A protein surface that mixes amides, charges and hydrocarbon side chains poses a chemical problem: a binder must cover the nonpolar groups without stripping water from polar ones that it cannot pair. The surface considered here belonged to UPF0246 protein RC0754 from Rickettsia, and the binder was a nanobody of 126 residues. All structures and binding effects described below were computed, and none was measured.

Target sequence: MLAIISSAKTLNFEKLAPKTELTIPMFLTLTNKLLSTLQSYSENQLSKIMNISAKLALINKERFKDFDNQESKAAIFTYAGDVFNNIHIEKLTNHALNFLQSHLLIISGLYGVLKPLDTIKPYRLEMATKLNEINLTNFWQDEVTNYINKILAKQENKYLLNLASQEYSSVINPNKLKYQLVNVHFKENRNGKLSRIGINAKKARGAMVKVIANNLIDSPELLKNFSYLGYAFSTKHSSDNELVFIKS

Starting nanobody: QVQLVESGGGPVEAGGSLRLSCAASGRTFSTYNLAWFRQAPGKEREFLSVLTWSGKTLSIADSVKGRFTMSRDPAKITVYLQMNGLKPEDTAVYYCAALRLVPDPGSYSPSNAADWGQGTQVTVSS

The predicted pose of the binder on its target:
């Protein structure tokens, strides 16, 4: 089973990674094509295309200008925010971390896909960002889907577990994916209606990655026993391809 | 519910070996990690080892590391505990358990068990 999560906007380079073998992102040639376009933008153009403050636009212009000289860190130790903070990566054993290296991918607008221990440099590029004529979803779709198919072909249990947002999971081409896609939903009963609360759903996605790592989960069937942050599996609302967890 | 039946216990001399078996049956949608525990007279249940559904060793207690090995038959819902170099302090009732998912590493307690077997006695003579 291979899980996917979204990258985060926020990066933290202050975390210490454990001593382990680091890897290099698979699609650096394609990443460099996007960097060439990003490096051509003025600060004002970056502010407009990314919908960010002038301060963030300056930071990111400097990041792209000096990209090759920037210090790199392992992706899963660098991304911050509600998903990544709830993985608690600093508390994982090396065994659990090595399991994630073969069973988790991080979807990125700049890198396409990342293994947890792939080294990344400082950047900001959301998948929904338009780079002149480049739609990033279309740019990444075939390469990312083909890469996922190759990984899953070698696994015993050939499932793609979707823990990513719709923005990032949209790079998966359902017509080219050779294996079963399993979507995970975290919903809450609010005023008698089931709805997704975005912050709580992100925290639950991170907690599920942690549980996958700490229990070496390689099948969606085992996730039906997930019961954390007030979420529990709902047989009533679920199907073979749609795992629904409800917080009451 | 998972139904668990242990077998293969009995008397053994110190330095000897035993192989315990646990046959699992029951609901297939609630696939659990399978674990071995033991309970010595007058003591609480002690975690020994846990296997994933796929047969990978998830954890083993330091007290038995290098002497005990847990395995699974891929064709059967059966797990084994191979016990080598047995000592008098290994005398206990040995239990098979279906464990719930753990949120944090290395935290395996009797409270994590959804279902238990009845146990099999192991007695190691000096």
């Amino acid at each position: 089973m291979l899980a996917i999560i979204s990258s985060a906007k926020t990066l933290n380079f202050e975390k210490l990674a454990p001593k382990t073998e680091l890897t290099i992102p698979m699609f650096l040639t394609l990443t460099n094509k996007l960097l060439s376009t990003l490096q051509s933008y003025s600060e004002n153009q970056l502010s407009k295309i990314m919908n960010i403050s002038a301060k963030l636009a300056l930071i990111n212009k400097e990041r792209f200008k000096d990209f090759d000289n920037q210090e790199s860190k392992a992706a899963i130790f660098t991304y911050a925010g509600d998903v990544f903070n709830n993985i608690h990566i600093e508390k994982l054993t090396n065994h659990a971390l090595n399991f994630l290296q073969s069973h988790l991918l991080i979807i990125s607008g700049l890198y396409g896909v990342l293994k947890p221990l792939d080294t990344i440099k400082p950047y900001r590029l959301e998948m929904a960002t338009k780079l002149n004529e480049i739609n990033l979803t279309n740019f990444w779709q075939d390469e990312v889907t083909n890469y996922i198919n190759k990984i899953l072909a070698k696994q015993e249990n050939k499932y793609l577990l979707n823990l990513a947002s719709q923005e990032y999971s949209s790079v998966i081409n359902p017509n080219k994916l050779k294996y079963q896609l399993v979507n995970v939903h975290f919903k809450e009963n609010r005023n008698g209606k089931l709805s997704r609360i975005g912050i709580n759903a992100k925290k639950a996605r991170g907690a599920m990655v942690k549980v996958i790592a700490n229990n070496l989960i390689d099948s969606p069937e085992l996730l039906k026993n997930f019961s954390y942050l007030g979420y529990a599996f709902s047989t009533k609302h679920s199907s073979d391809n749609e795992l629904v967890f409800i917080k009451s | 519910q998972v139904q668990l039946v242990e077998s293969g216990g009995g008397p053994v001399e110190a330095g000897g070996s035993l192989r315990l078996s646990c046959a699992a049956s029951g609901r297939t949608f609630s696939t659990y990690n399978l674990a071995w525990f033991r309970q010595a007279p007058g003591k609480e249940r002690e975690f020994l080892s846990v296997l994933t559904w796929s047969g990978k060793t998830l954890s083993i207690a330091d007290s038995v590391k290098g002497r005990f090995t847990m395995s699974r038959d891929p064709a059967k819902i059966t797990v084994y505990l191979q016990m080598n170099g047995l000592k008098p302090e290994d005398t206990a009732v040995y239990y098979c358990a279906a464990l719930r998912l753990v949120p944090d590493p290395g935290s395996y307690s009797p409270s994590n068990a959804a279902d238990w077997g009845q146990g099999t006695q192991v007695t190691v003579s000096s």

Numbering runs sequentially along each chain rather than following an antibody scheme. In the starting model, the nanobody's CDR1 loop met target Asn225, and CDR2 lay against target Asn215, Leu216 and Leu222. CDR3 covered the helix bearing target Lys210, Val211, Asn214 and Asn215. Each candidate carried one or two replacements in the binder and was compared with the template, the best design up to that point.

## Pro103→Tyr

Pro103→Tyr, in CDR3, was predicted to strengthen binding. Proline had rested against target Tyr228. Tyrosine kept the backbone hydrogen bond to target Asn214, packed against target Val211, Phe226 and Ser227, and hydrogen-bonded to the backbone of Ser227. The larger ring probably covered this partly nonpolar patch more fully. The candidate became the template.

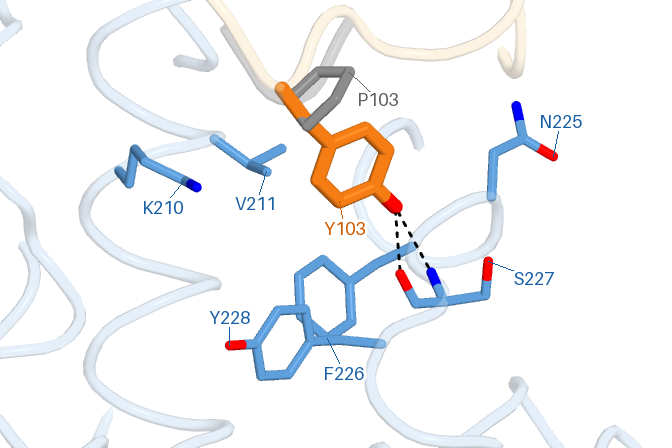
Pro103→Tyr near target Val211, Phe226, Ser227 and Tyr228, with the old side chain gray, the new one orange and target residues blue. Here and below, any dashes link polar atoms that lie close in one sampled model; a bond that most other predictions lack is treated as absent in the text.

## Tyr103→Gln and Asp104→Asn

Together, Tyr103→Gln and Asp104→Asn in CDR3 weakened predicted binding. Glutamine preserved the hydrogen bonds to target Asn214 and Ser227 but lost the ring's packing, while residue 104 only grazed target Lys210 and Asn214 in either form. Lost packing was a plausible cause, although the removal of a charge could not be excluded.

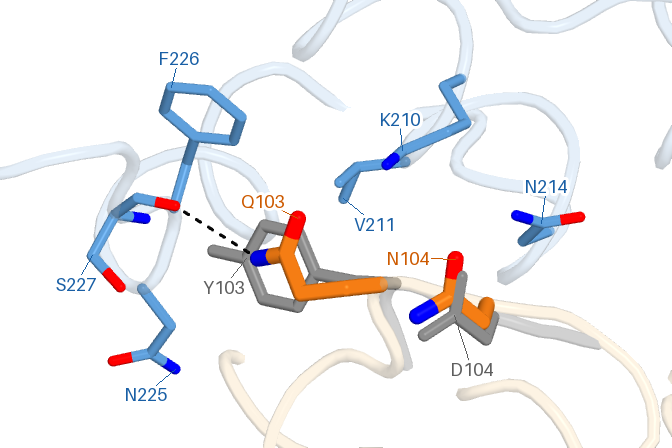
Tyr103→Gln and Asp104→Asn beside target Lys210, Val211, Asn214, Phe226 and Ser227.

## Asn33→Leu and Leu58→Val

Stronger binding was predicted for Asn33→Leu in CDR1 combined with Leu58→Val in CDR2. Residue 33 exchanged a hydrogen bond to target Asn215 for packing against Asn215 and target Leu222, a natural partner for another leucine. The shorter Val58 still touched target Asn215 and Leu216, and binder Ser54 gained a hydrogen bond to target Asp218. Neither replacement could be credited alone, and both entered the template.

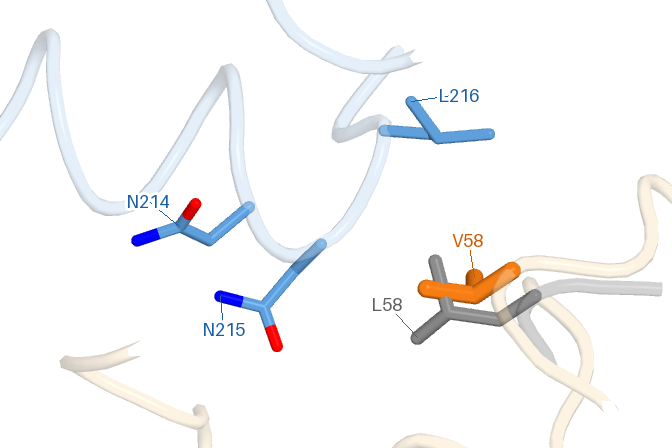
Leu58→Val beside target Asn214, Asn215 and Leu216.

## Tyr108→Leu

Tyr108→Leu, in CDR3, was predicted to weaken binding. Tyrosine had hydrogen-bonded to the backbone of target Asn214, whereas leucine, shorter and without a hydroxyl, made no lasting contact. Hydrophobic bulk alone seemed insufficient here.

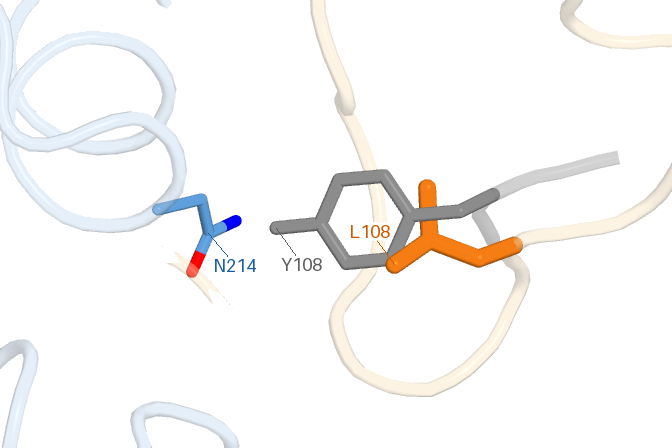
Tyr108→Leu near target Asn214.

## Tyr108→Glu

Predicted binding also weakened with Tyr108→Glu. Glutamate lost the bond to the backbone of target Asn214 and found no other steady partner. A carboxylate has less reach than tyrosine and normally cannot donate a hydrogen bond, so polarity alone was apparently no substitute either. Tyr108 stayed.

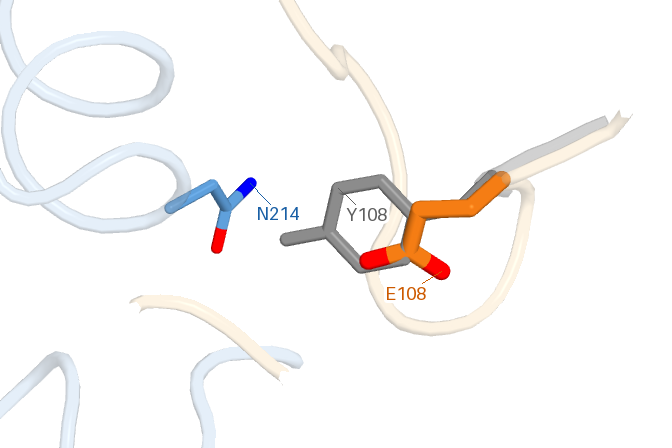
Tyr108→Glu near target Asn214.

## Tyr103→Phe

Tyr103→Phe left predicted binding essentially unchanged. Phenylalanine lost the hydrogen bond to target Ser227 but still packed against target Val211 and Phe226, now reaching Tyr228 as well. Nearby, binder Asp104 formed a salt bridge with target Lys210. The ring therefore appeared to matter more than its hydroxyl, though such small rearrangements may have compensated. The template kept tyrosine.

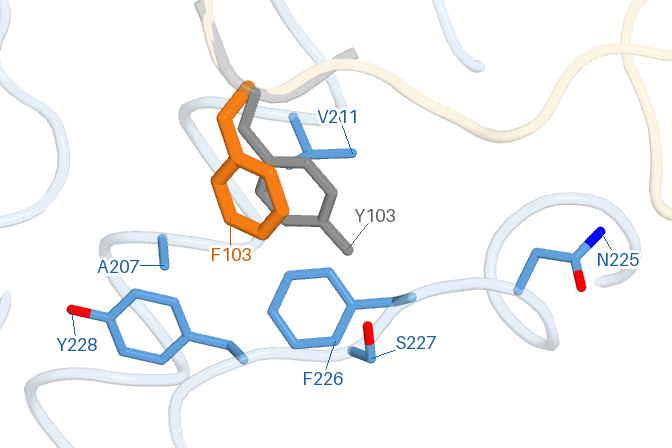
Tyr103→Phe among target Val211, Phe226, Ser227 and Tyr228.

## Phe29→Val and Leu99→Met

The pairing of Phe29→Val in CDR1 with Leu99→Met in CDR3 was predicted to strengthen binding. Neither position touched the target steadily before or after, so direct contacts did not explain the result. Binder Tyr108 gained a hydrogen bond to target Asn215, and binder Tyr103 lost its packing on target Ser227, which suggested a small adjustment of the loops. Both replacements were carried forward.

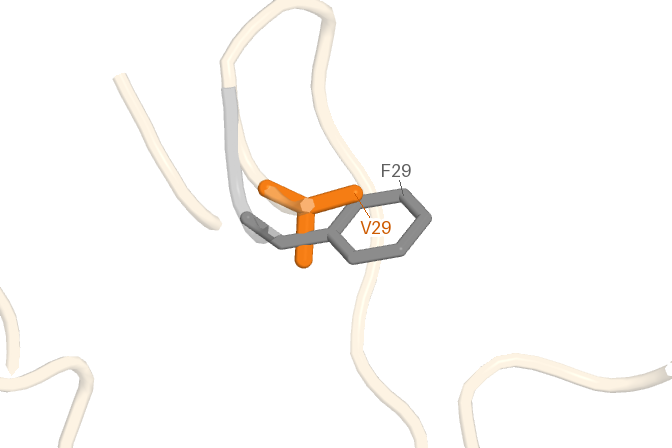
Phe29→Val, with no target residue close enough to be drawn.

## Thr52→Ser

Thr52→Ser, which removed a methyl group from CDR2, strengthened binding in the prediction. Threonine had packed against target Leu216, while serine merely brushed Leu216 and Asp218. The gains lay elsewhere in the binder: the backbones of Trp53 and Thr57 hydrogen-bonded to target Asp218 and His95, respectively, and Ser30 packed against target Glu221. A smaller side chain may have let the loop settle closer. This candidate became the template.

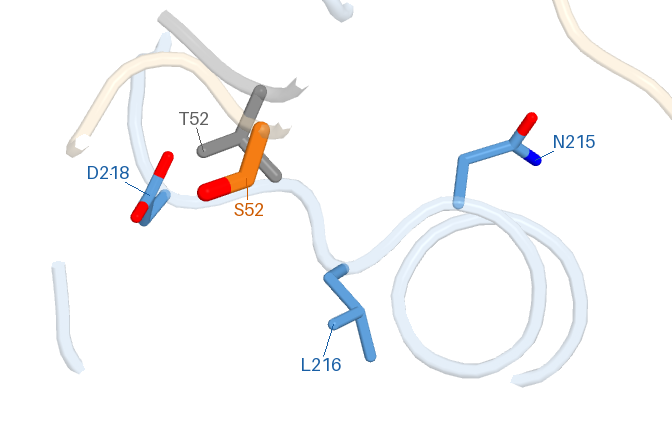
Thr52→Ser beside target Asn215, Leu216 and Asp218.

## Ser52→His

Ser52→His was predicted to weaken binding greatly. Histidine made many more contacts than serine, packing against target Leu216, Ile217, Asp218 and Leu222 and hydrogen-bonding to Leu216 and Asp218. However, binder Trp53 lost its backbone bond to Asp218 and its packing on target Asn157 and Ser219. The ring seemed to gain its own contacts by displacing its neighbor.

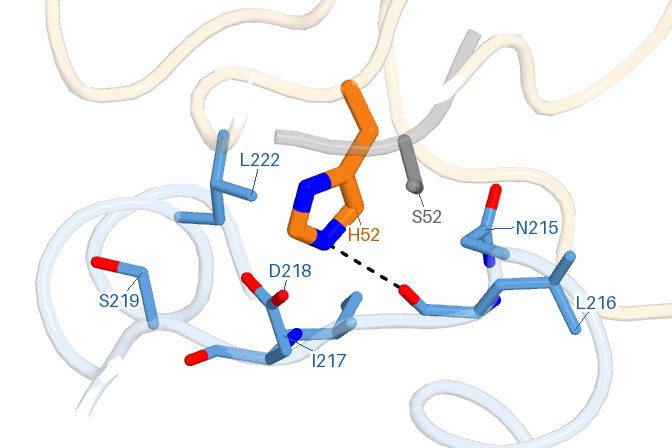
Ser52→His beside target Leu216, Ile217, Asp218, Ser219 and Leu222.

## Tyr108→Gly

Much weaker binding was predicted for Tyr108→Gly. Removing the side chain abolished the hydrogen bond that tyrosine made to target Asn215 in this template. Binder Tyr103 found new bonds to target Asn86 and His88, while binder Trp53 lost contact with target Asn157 and its backbone bond to Asp218. Such scattered changes suggested that Tyr108 helped to position the whole nanobody.

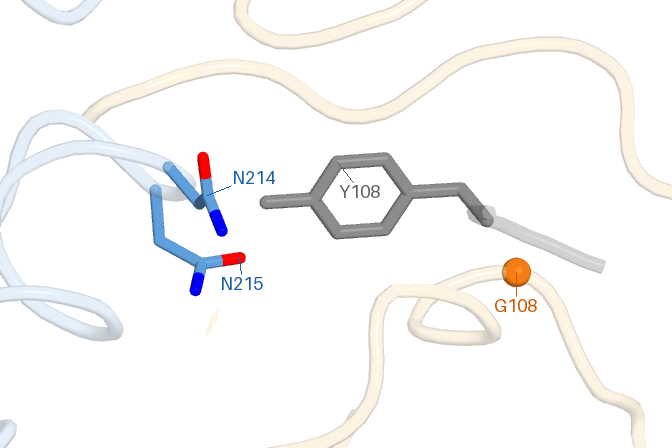
Tyr108→Gly near target Asn214 and Asn215.

## Trp53→Ile and Pro105→Ser

Trp53→Ile in CDR2, made with Pro105→Ser in CDR3, was predicted to weaken binding. The broad indole had spanned target Glu156, Asn157, Asp218 and Ser219, but isoleucine touched only target Leu222 and lacked the backbone bond to Asp218. Residue 105 traded packing on target Asn214 for a hydrogen bond to the backbone of target Lys91. Either loss could have been responsible, and neither replacement was kept.

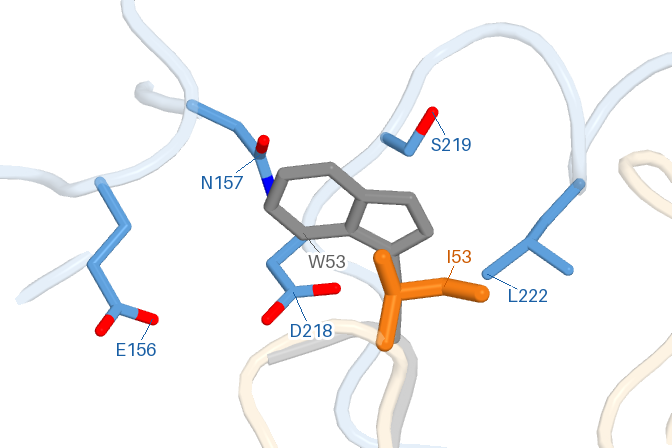
Trp53→Ile near target Glu156, Asn157, Asp218, Ser219 and Leu222.

## Ser52→Gln

With Ser52→Gln, predicted binding weakened sharply. Glutamine added a hydrogen bond to the backbone of target Leu216, but binder Trp53 left target Asn157, binder Thr57 lost its bond to target His95, and the framework residue Lys76 lost its salt bridge with target Glu156. Even a flexible, polar side chain appeared too large for this space.

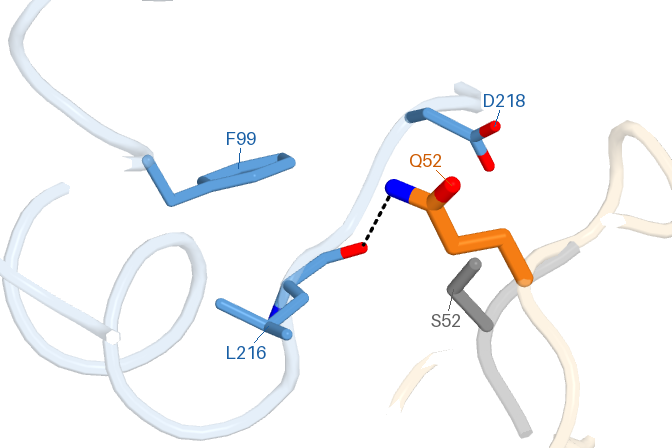
Ser52→Gln near target Phe99, Leu216 and Asp218.

## Tyr32→Asn

Tyr32→Asn, in CDR1, was predicted to weaken binding substantially. Tyrosine had lain against target Asn225, whereas asparagine scarcely reached Asn225 or Leu222. Binder Ser30 and Thr31 also lost their packing on target Glu221 and Lys224, respectively, although Thr31 picked up Glu221. The ring probably supplied both a flat surface for the target amide and support for its own loop.

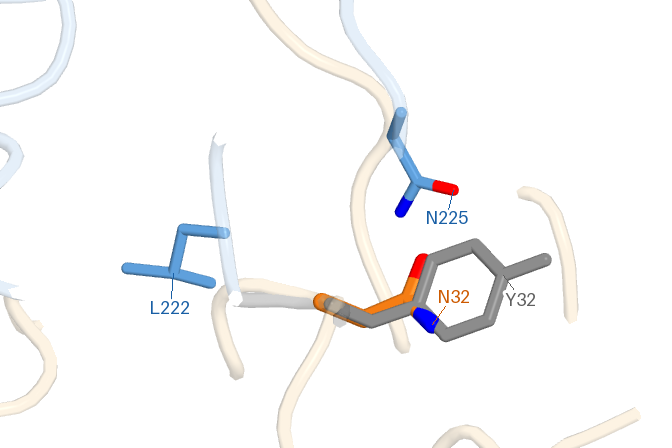
Tyr32→Asn beside target Leu222 and Asn225.

## Ser52→Val

The prediction for Ser52→Val was weaker binding. Valine packed against target Asp218, but binder Trp53 lost its backbone bond to that residue and its contacts with target Asn157 and Ser219. Valine resembles the original threonine in shape, and both ranked below serine, consistent with a space too tight for a branched side chain.

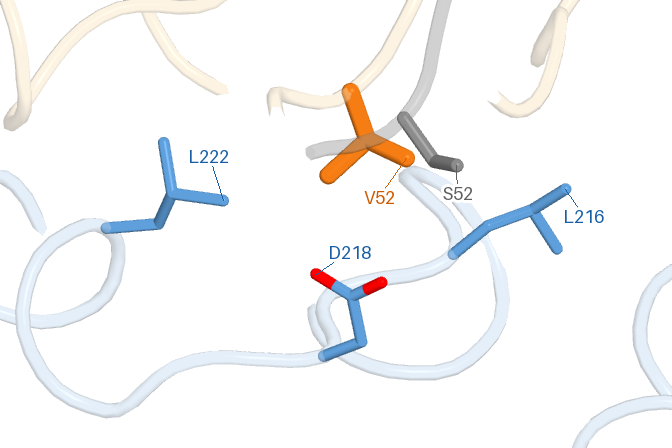
Ser52→Val beside target Leu216, Asp218 and Leu222.

## Tyr103→Glu and Pro105→Gln

The CDR3 replacements Tyr103→Glu and Pro105→Gln were together predicted to weaken binding severely. Glutamate retained the backbone bond to target Asn214 but no longer packed against target Val211. Gln105 still touched Asn214 and added packing and a hydrogen bond at target Thr93. A charge beside a nonpolar patch and the loss of proline's rigidity were both possible costs, and this candidate could not separate them.

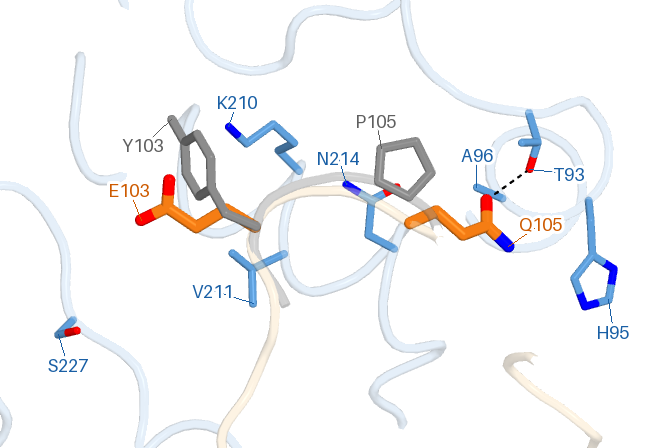
Tyr103→Glu and Pro105→Gln near target Thr93, Lys210, Val211 and Asn214.

## Ser52→Ile and Met99→Leu

Combining Ser52→Ile with the reversion Met99→Leu greatly weakened predicted binding. Isoleucine packed against target Leu216, Asp218 and Leu222, while binder Trp53 lost the same contacts as it had with histidine or valine at position 52. Residue 99 remained without a steady partner. Crowding fitted the earlier results, although the reversion may have contributed.

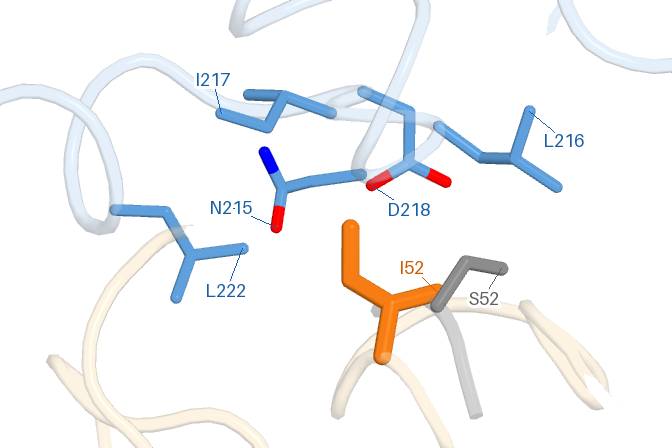
Ser52→Ile beside target Leu216, Ile217, Asp218 and Leu222.

## Thr31→Asp

Thr31→Asp, in CDR1, made no appreciable difference to predicted binding. Aspartate gave up threonine's packing on target Lys224 and placed its charge near that of target Glu221, but its backbone hydrogen-bonded to target Asn225. These effects may have offset each other, and the template kept threonine.

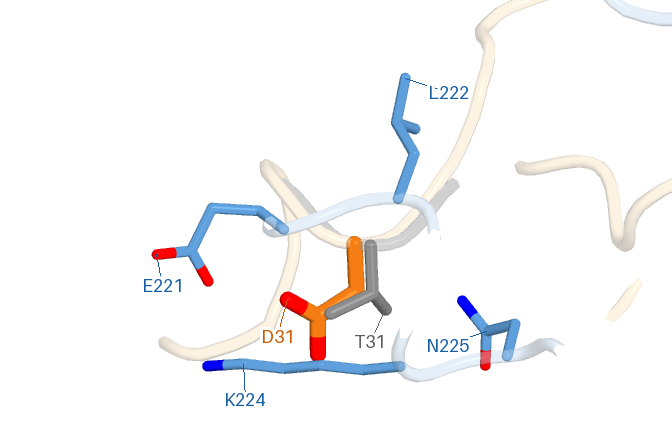
Thr31→Asp near target Glu221, Leu222, Lys224 and Asn225.

## The resulting design and the site's preferences

The best design overall carried Phe29→Val, Asn33→Leu, Thr52→Ser, Leu58→Val, Leu99→Met and Pro103→Tyr. It was predicted to bind far more strongly than the starting nanobody, and its interface was modelled with confidence.

Final nanobody: QVQLVESGGGPVEAGGSLRLSCAASGRTVSTYLLAWFRQAPGKEREFLSVLSWSGKTVSIADSVKGRFTMSRDPAKITVYLQMNGLKPEDTAVYYCAAMRLVYDPGSYSPSNAADWGQGTQVTVSS

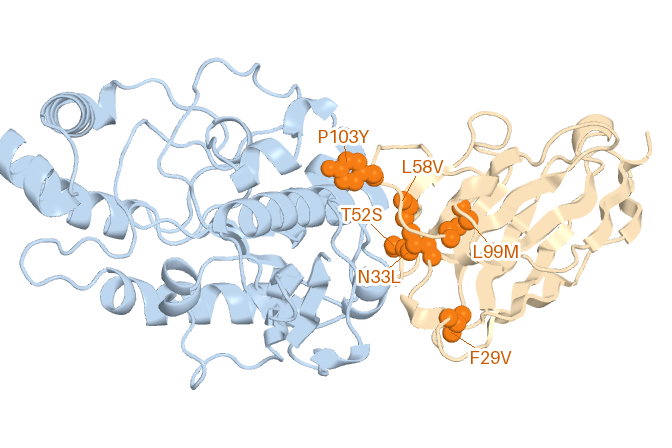
The final complex, with the target pale blue, the binder pale orange and the side chains that differ from the start shown as orange spheres.

Along the helix bearing target Val211, Asn214 and Asn215, the predictions favored an aromatic ring at binder position 103, either tyrosine or phenylalanine, and the reach and hydroxyl of tyrosine at 108. Binder Leu101 and Pro105 added packing, and the backbones of residues 102 and 103 bonded to the two target asparagines. In CDR1, Tyr32 was favored against target Asn225, while position 31 accepted either threonine or aspartate. Leu33 and Val58, supported only as a pair, gave nonpolar cover to target Asn215, Leu216 and Leu222.

Near target Leu216 and Asp218, the predictions favored a small serine at binder position 52, which seemed to leave Trp53 room to lie across the neighboring target loops. They disfavored larger or branched residues at 52, whether polar or nonpolar, and every candidate that removed the aromatic ring at 32, 53, 103 or 108, although 53 and 103 lost theirs only in paired replacements. Extra contacts from one side chain were not favored when they came at the expense of the surrounding loop's fit.